User: A site with a beta strand, greasy side chains and a cluster of acids asks a binder to satisfy backbone hydrogen bonding, shape and charge together. How does that play out on this bacterial DUF262 domain-containing protein?

The target: MDASTTVKGIFYGNKIRVPNYQRAYSWDTPSANFNGKTHTDVFLEDLENHINSGISTPYYFGHFLFAEKDDGIFDVIDGQQRLTTIVIFLSALFSKIKSNRKLTDDEEGFFENMIHRGVNYAFSTVDYDDQFFKDYVINQSSRSKAKLDTDSSKRIADAFDYFTKKLLKRKMIISIKYCKRL

The starting minibinder: MSRIERRIKKLADYFRHEGLDVFYEYDKKKKAVNFILKKDGRVYSRLYLYEENDRFFYQTPLR

Co-folded model of the target and the binder:
């Protein structure tokens, strides 16, 4: 048996935050001026390879370590870049699905566990990027208000735009496979 | 019931509510528990929870 954990198994209905002593989001995304592999491209490629392999178990995103700070609130100690990328990808994925149909009850529960229910957010990044993250990635209707103040916020936006573009080209049946294998 | 035992019960109830079959191996001396979560007879996920200095930590397994 592989040592895997579902994406749902990361949060458990808890809130997870990137504590401020962690470095800011640093993953790169393909651009017109770079033809090498980037972190976000490798992330998507690895996930697609797993889905296409016919393996029915959830994808293994590597080791994560979390420490309780308050009841129901955990700091990510290890894996924060990967976790942030997972949340960015999920937000883009759910946006794609919602643009085509209403979420099922299971999908709605998954969304609430990983993204938000109303104003209660499951994930927070470092304080100085968190409002941008919520405006640009999570509450996409608020995107016009998002202020691009930091290099890490630019990398967050680039990652979200990249995943959105890639998912736009995918058929809905493939998008649903992503939900089922996370 | 100890603090970790209450947390184990809370997590087990949560996972069962999510439709998973919950199995766990609790080590009382280490204040640690290894959850094995199954769906349709197959291992779906694993989670390691431990208590240290009155804080809970949890982690995914190494490959």
């Amino acid at each position: 048996m592989d040592a895997s954990t579902t994406v749902k198994g990361i949060f458990y209905g808890n809130k997870i935050r990137v504590p401020n002593y962690q470095r800011a989001y640093s993953w790169d995304t393909p651009s017109a001026n770079f033809n090498g592999k980037t972190h976000t491209d490798v992330f998507l490629e690895d996930l697609e390879n797993h889905i296409n392999s016919g393996i029915s178990t959830p994808y293994y995103f590597g080791h994560f370590l979390f420490a309780e700070k308050d009841d129901g609130i955990f700091d990510v100690i290890d894996g924060q870049q990967r976790l942030t990328t997972i949340v960015i990808f999920l937000s883009a994925l759910f946006s794609k699905i919602k643009s085509n149909r209403k979420l099922t009850d299971d999908e709605e529960g998954f969304f609430e566990n990983m993204i938000h229910r109303g104003v209660n957010y499951a994930f927070s990044t470092v304080d100085y990027d968190d409002q941008f993250f919520k405006d640009y990635v999570i509450n996409q209707s608020s995107r016009s208000k998002a202020k691009l103040d930091t290099d890490s916020s630019k990398r967050i936006a680039d990652a979200f735009d990249y995943f959105t573009k890639k998912l736009l080209k995918r058929k809905m049946i493939i998008s649903i496979k992503y939900c089922k294998r996370l | 019931m100890s603090r970790i035992e209450r947390r184990i019960k809370k997590l087990a109830d949560y996972f069962r509510h999510e439709g998973l079959d919950v199995f766990y191996e609790y080590d009382k001396k280490k204040k640690a528990v290894n959850f094995i979560l199954k769906k349709d007879g197959r291992v779906y996920s694993r989670l390691y929870l431990y208590e240290e200095n009155d804080r809970f930590f949890y982690q995914t397994p190494l490959r």

Model: Every structure and binding verdict here is a prediction from a modeled interface, not a measurement. In the starting design, our first baseline, binder strand 4 pairs with the backbone of target F64, F66 and E68. Helix 1 adds salt bridges and aromatic packing, and strand 3 adds further packing. All swaps are in the binder.

User: Should I expect R7->A + F15->W to leave binding intact, or change it?

Model: Change it, much for the worse, in the prediction. On helix 1, R7 forms salt bridges with target E68 and D71, and F15 rests against target Y12. Alanine removes the charge and tryptophan adds bulk, but the mutant has no reliable placement, so neither can be singled out.

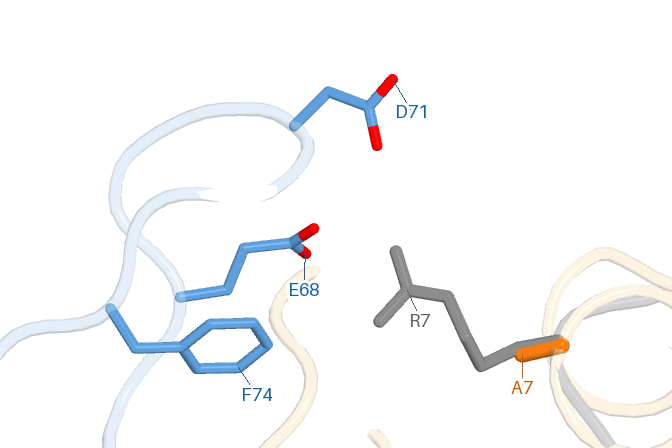
R7->A overlaid on the baseline pose, with the old side chain gray, the new one orange, and target E68, D71 and F74 blue. Only one of the repeated predictions is pictured each time, with dashes for its possible hydrogen bonds; the text goes by what most predictions agree on, which may be fewer bonds.

User: Is the Y14->R + S45->A mutant going to bind worse?

Model: Yes, it is predicted to be far worse. Helix residue Y14 lies against target Y12 and hydrogen-bonds to target N113, while S45 on strand 3 only grazes the target. Losing the ring may matter, though the new contacts are uncertain.

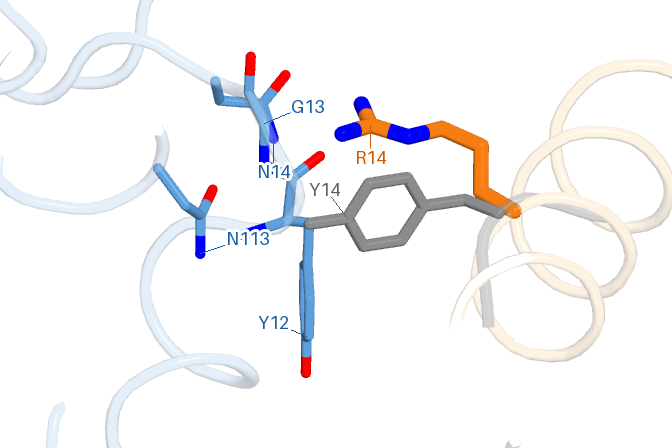
Y14->R overlaid on the baseline pose, near target Y12 and N113.

User: After P61->Q, does binding go down?

Model: Yes, predicted binding drops. The backbone of P61, on strand 4, hydrogen-bonds to target Y60, whereas glutamine packs against it. The binder shifts, and gains such as a salt bridge from R55 to target D75 apparently cannot offset losing R3's bridge to target E68 and T60's side-chain hydrogen bonds.

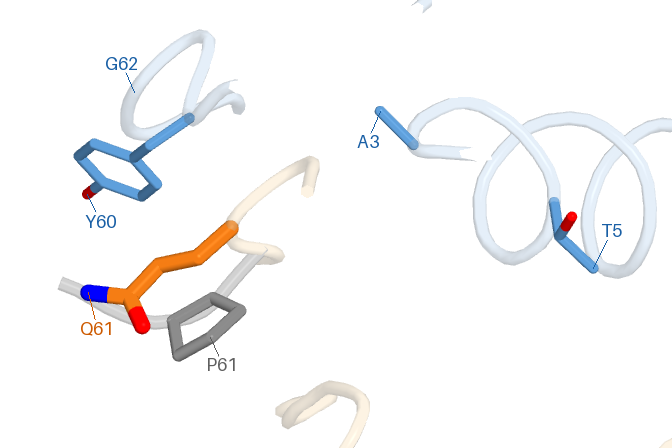
P61->Q beside target Y60 and G62.

User: Does T60->S leave binding intact?

Model: No, modeled binding is far worse. T60, on strand 4, hydrogen-bonds to the backbone of target G62 and F64 and packs against the latter. Serine keeps the hydroxyl yet yields no dependable pose, suggesting that threonine's methyl supports packing or strand shape.

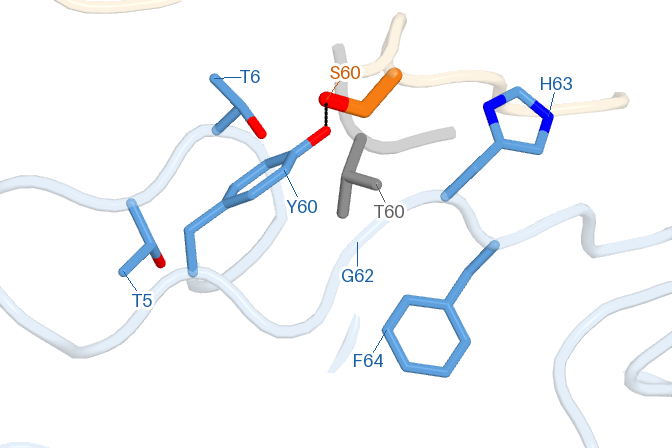
T60->S beside target G62, H63 and F64.

User: Will Y58->F + T60->Y bind worse?

Model: Yes, far worse by prediction, with no clear placement. Binder Y58 nestles among target I10, Y12, F66 and F74, hydrogen-bonding to the I10 backbone. Phenylalanine cannot make that bond, and tyrosine at 60 may crowd the paired strands.

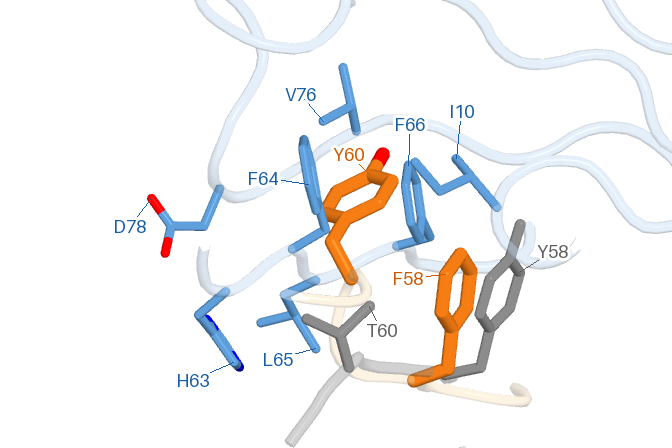
Y58->F + T60->Y overlaid on the baseline pose, near target I10, F64 and F66.

User: With Q59->Y + T60->P, does binding fall?

Model: Yes, it is expected to fall steeply. Binder Q59 hydrogen-bonds to target H63, and T60 pairs with target F64. Proline lacks the backbone NH used in strand pairing, a plausible cause, but the pose is unresolved and tyrosine may contribute.

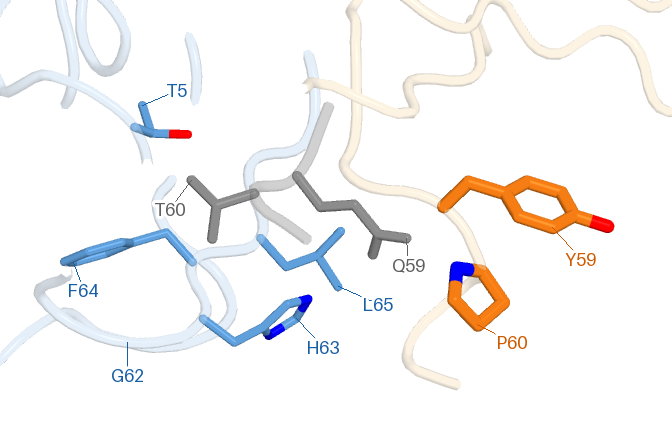
Q59->Y + T60->P overlaid on the baseline pose, near target H63, F64 and L65.

User: Should I expect Y44->L to change binding?

Model: Yes, the prediction is much worse. Y44, on strand 3, leans on target P58. Aromatic rings suit proline and leucine may fit less well, though no trustworthy pose confirms this.

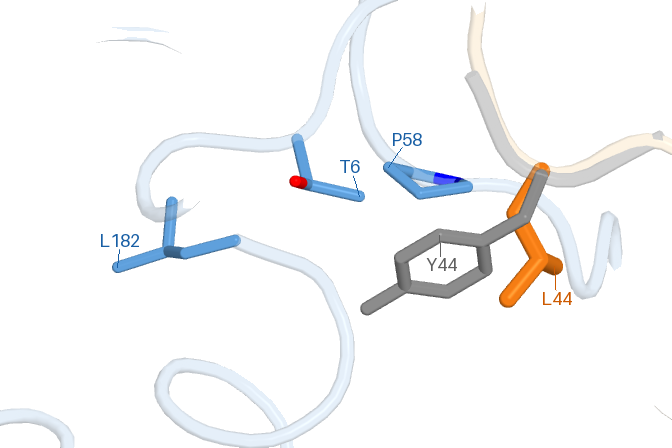
Y44->L overlaid on the baseline pose, near target T6, P58 and L182.

User: Is R7->D + K10->Y going to bind worse?

Model: Yes, far worse as computed, and the placement is uncertain. Binder K10 only brushes target D71, but R7 pairs with both that acid and target E68. Aspartate there probably turns attraction into repulsion.

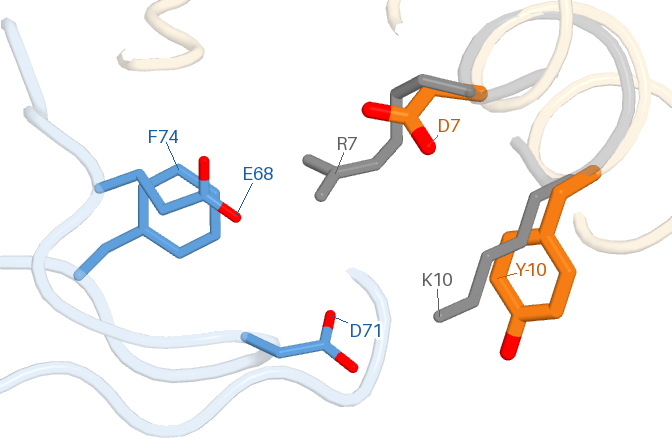
R7->D + K10->Y overlaid on the baseline pose, near target E68, D71 and F74.

User: After S45->L, does binding go down?

Model: Yes, predicted binding falls sharply. Binder S45 just reaches target T5 and T6, and leucine gives no credible pose. Space may be tight, but such faint contacts do not explain the loss.

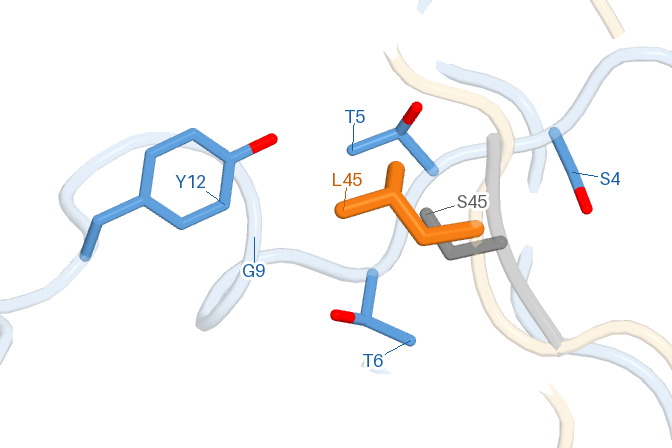
S45->L overlaid on the baseline pose, near target T5, T6 and G9.

User: Would F56->I leave binding intact, or change it?

Model: Change it, much for the better, by prediction, and this becomes the baseline. Both residues pair their strand 4 backbone with target E68 and pack against it. Binder R7 gains a hydrogen bond to target N14 and packing on target F74, while T60 loses its bond to target G62. Isoleucine may seat the binder better, though the local contacts hardly explain so large a gain.

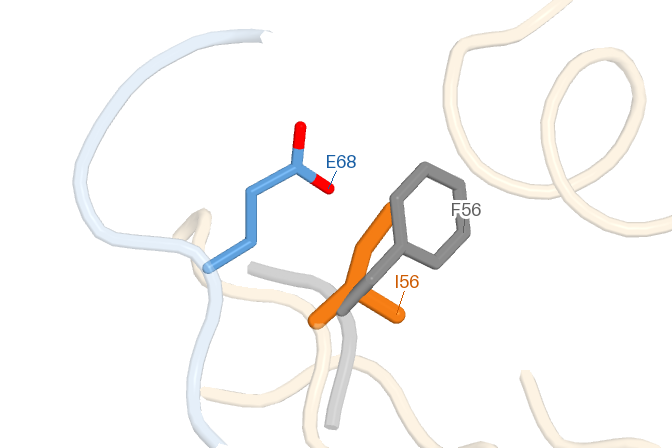
F56->I beside target E68.

User: Will the F15->Q mutant bind worse?

Model: Yes, modeled binding is weaker. In this baseline, binder F15 covers target T5, T6 and G9. Glutamine instead hydrogen-bonds to the backbone of target Y12, and the pose shifts, taking binder L11 and Y14 off target G9. The ring seems better suited to that helical surface.

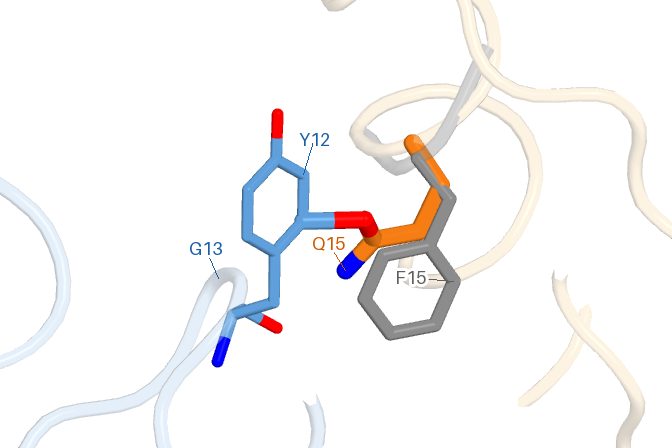
F15->Q near target Y12 and G13, with the old binder overlaid on the new pose.

User: Does binding drop after L47->I + T60->I?

Model: Yes, it is predicted to drop. Binder position 47, on strand 3, touches target T6 and I10 either way. I60 keeps the backbone pairing and trades its side-chain hydrogen bond for packing on target I10, F11 and F66. However, binder R3 and R7 lose salt bridges to target E68 and D71 respectively, which may outweigh that.

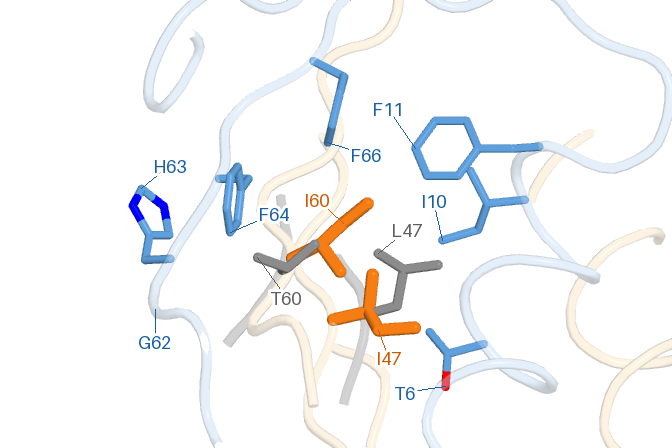
L47->I + T60->I beside target T6, I10, F11 and F66.

User: Should I expect Y44->W to leave binding intact?

Model: No, expect it to be far worse. Binder Y44 now pairs with the backbone of target D2 and packs against target D2 and T57. Tryptophan merely skims target T5 in a shifted pose, and binder R3 loses its bridge to target E68.

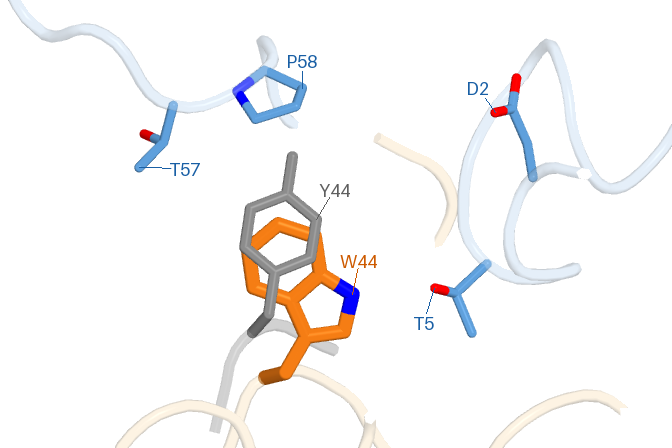
Y44->W with target D2, T5, T57 and P58.

User: Is R3->N + K10->R going to bind worse?

Model: Yes, far worse in the prediction, with no settled pose. On helix 1, R3 bridges to target E68 and K10 now rests on target Y12. Position 10 keeps its charge, so neutralizing position 3 is the likelier cause, though unproven.

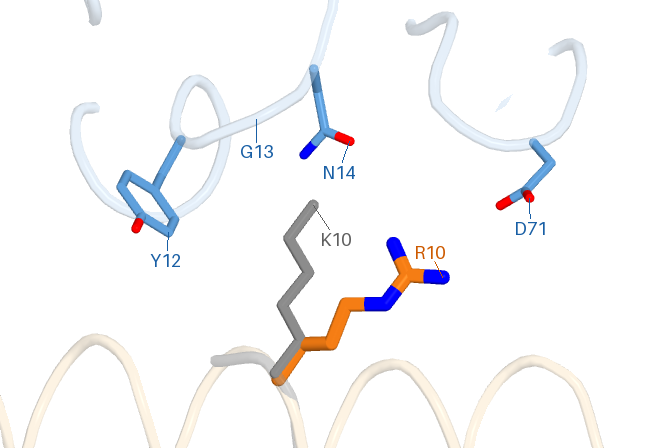
K10->R overlaid on the baseline pose, near target Y12, N14 and D71.

User: After Y44->W + T60->I, does binding go down?

Model: No, predicted binding rises, and both swaps join the baseline. The pose shifts, letting W44 lie across target M1, D2 and T5, while I60 packs against target I10, F11 and F66 and stays paired with target F64. Tryptophan alone does badly, so isoleucine rescues it, plausibly by anchoring the strand in that greasy patch. Yet I60 loses ground alongside L47->I, so its value appears to depend on context.

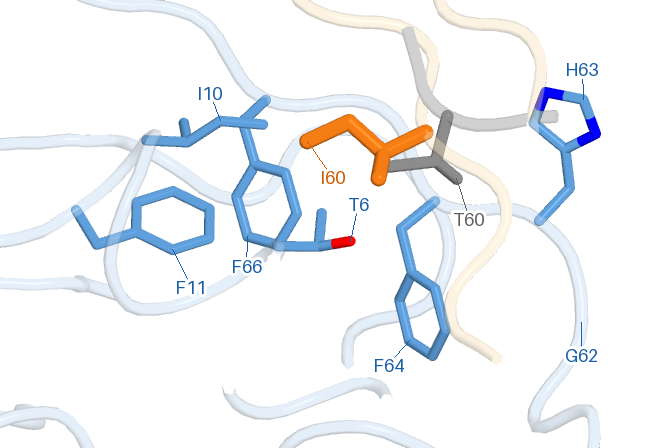
T60->I beside target I10, F11, F64 and F66.

User: Does I56->V leave binding intact, or change it?

Model: It changes it for the worse, as modeled. Valine preserves the backbone pairing with target E68, but binder R3 loses its hold on target E68 and K69. Both side chains favor strands, so isoleucine's extra carbon may help position the helix.

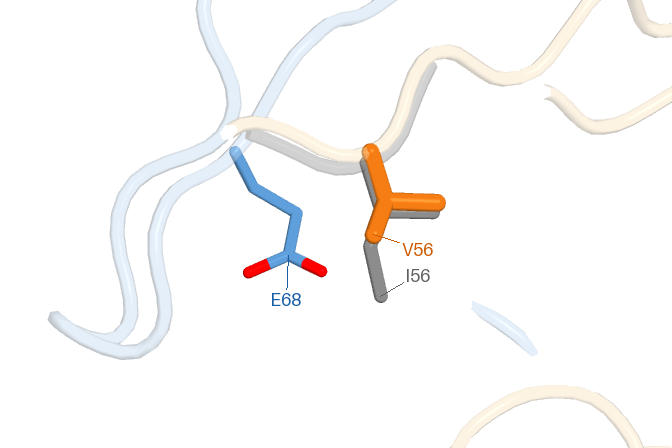
I56->V beside target E68.

User: Will R3->E + L11->V bind worse?

Model: Yes, predicted binding is far weaker, in a different pose. Binder R3's bridge to target E68 gives way to a glutamate near another acid, target D78. Binder L11 packs against target I10, whereas valine only grazes target L65 and I77. Charge reversal and lost packing could both contribute.

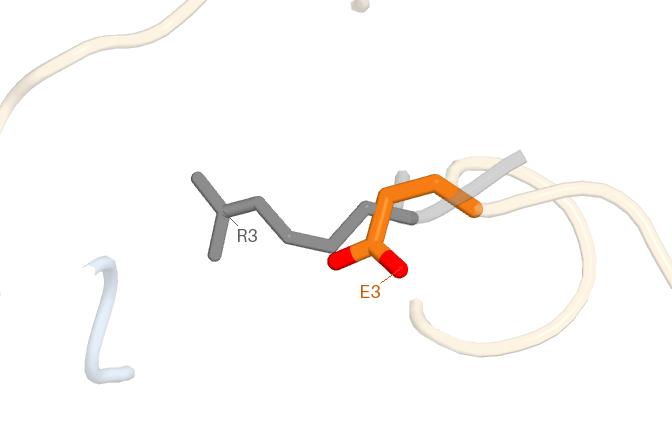
R3->E with the old binder overlaid on the new pose and no target residue close enough to draw.

User: Which design comes out best, and what does this target want?

Model: The best carries F56->I + Y44->W + T60->I and is predicted to bind far better than the start, with a confidently modeled interface.

Its sequence: MSRIERRIKKLADYFRHEGLDVFYEYDKKKKAVNFILKKDGRVWSRLYLYEENDRIFYQIPLR

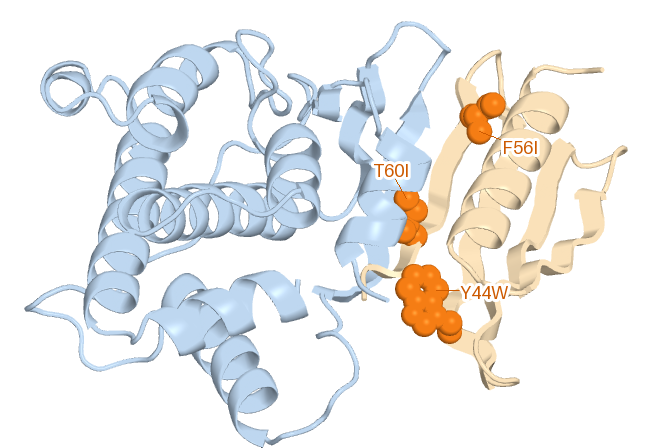
The final complex, with the target pale blue, the binder pale orange and the changed side chains as orange spheres.

The predictions favor a binder strand whose positions 56, 58, 60 and 62 pair with the target backbone from E68 back to F61. They prefer isoleucine at 56 over phenylalanine or valine, and keep Y58 against target I10 and F74. They also favor isoleucine at 60, in the hydrophobic patch, together with tryptophan at 44 over the target's N-terminus. On helix 1, they favor arginines at 3 and 7 facing the acids around target E68, with L11, Y14 and F15 covering the target's first helix.

They argue against serine at 60, glutamine at 15 or 61, leucine at 44 or 45, and tryptophan at 44 by itself. Removing the charge at 3 or 7, or placing proline or tyrosine at 60, also looks unfavorable, though that evidence comes only from paired swaps.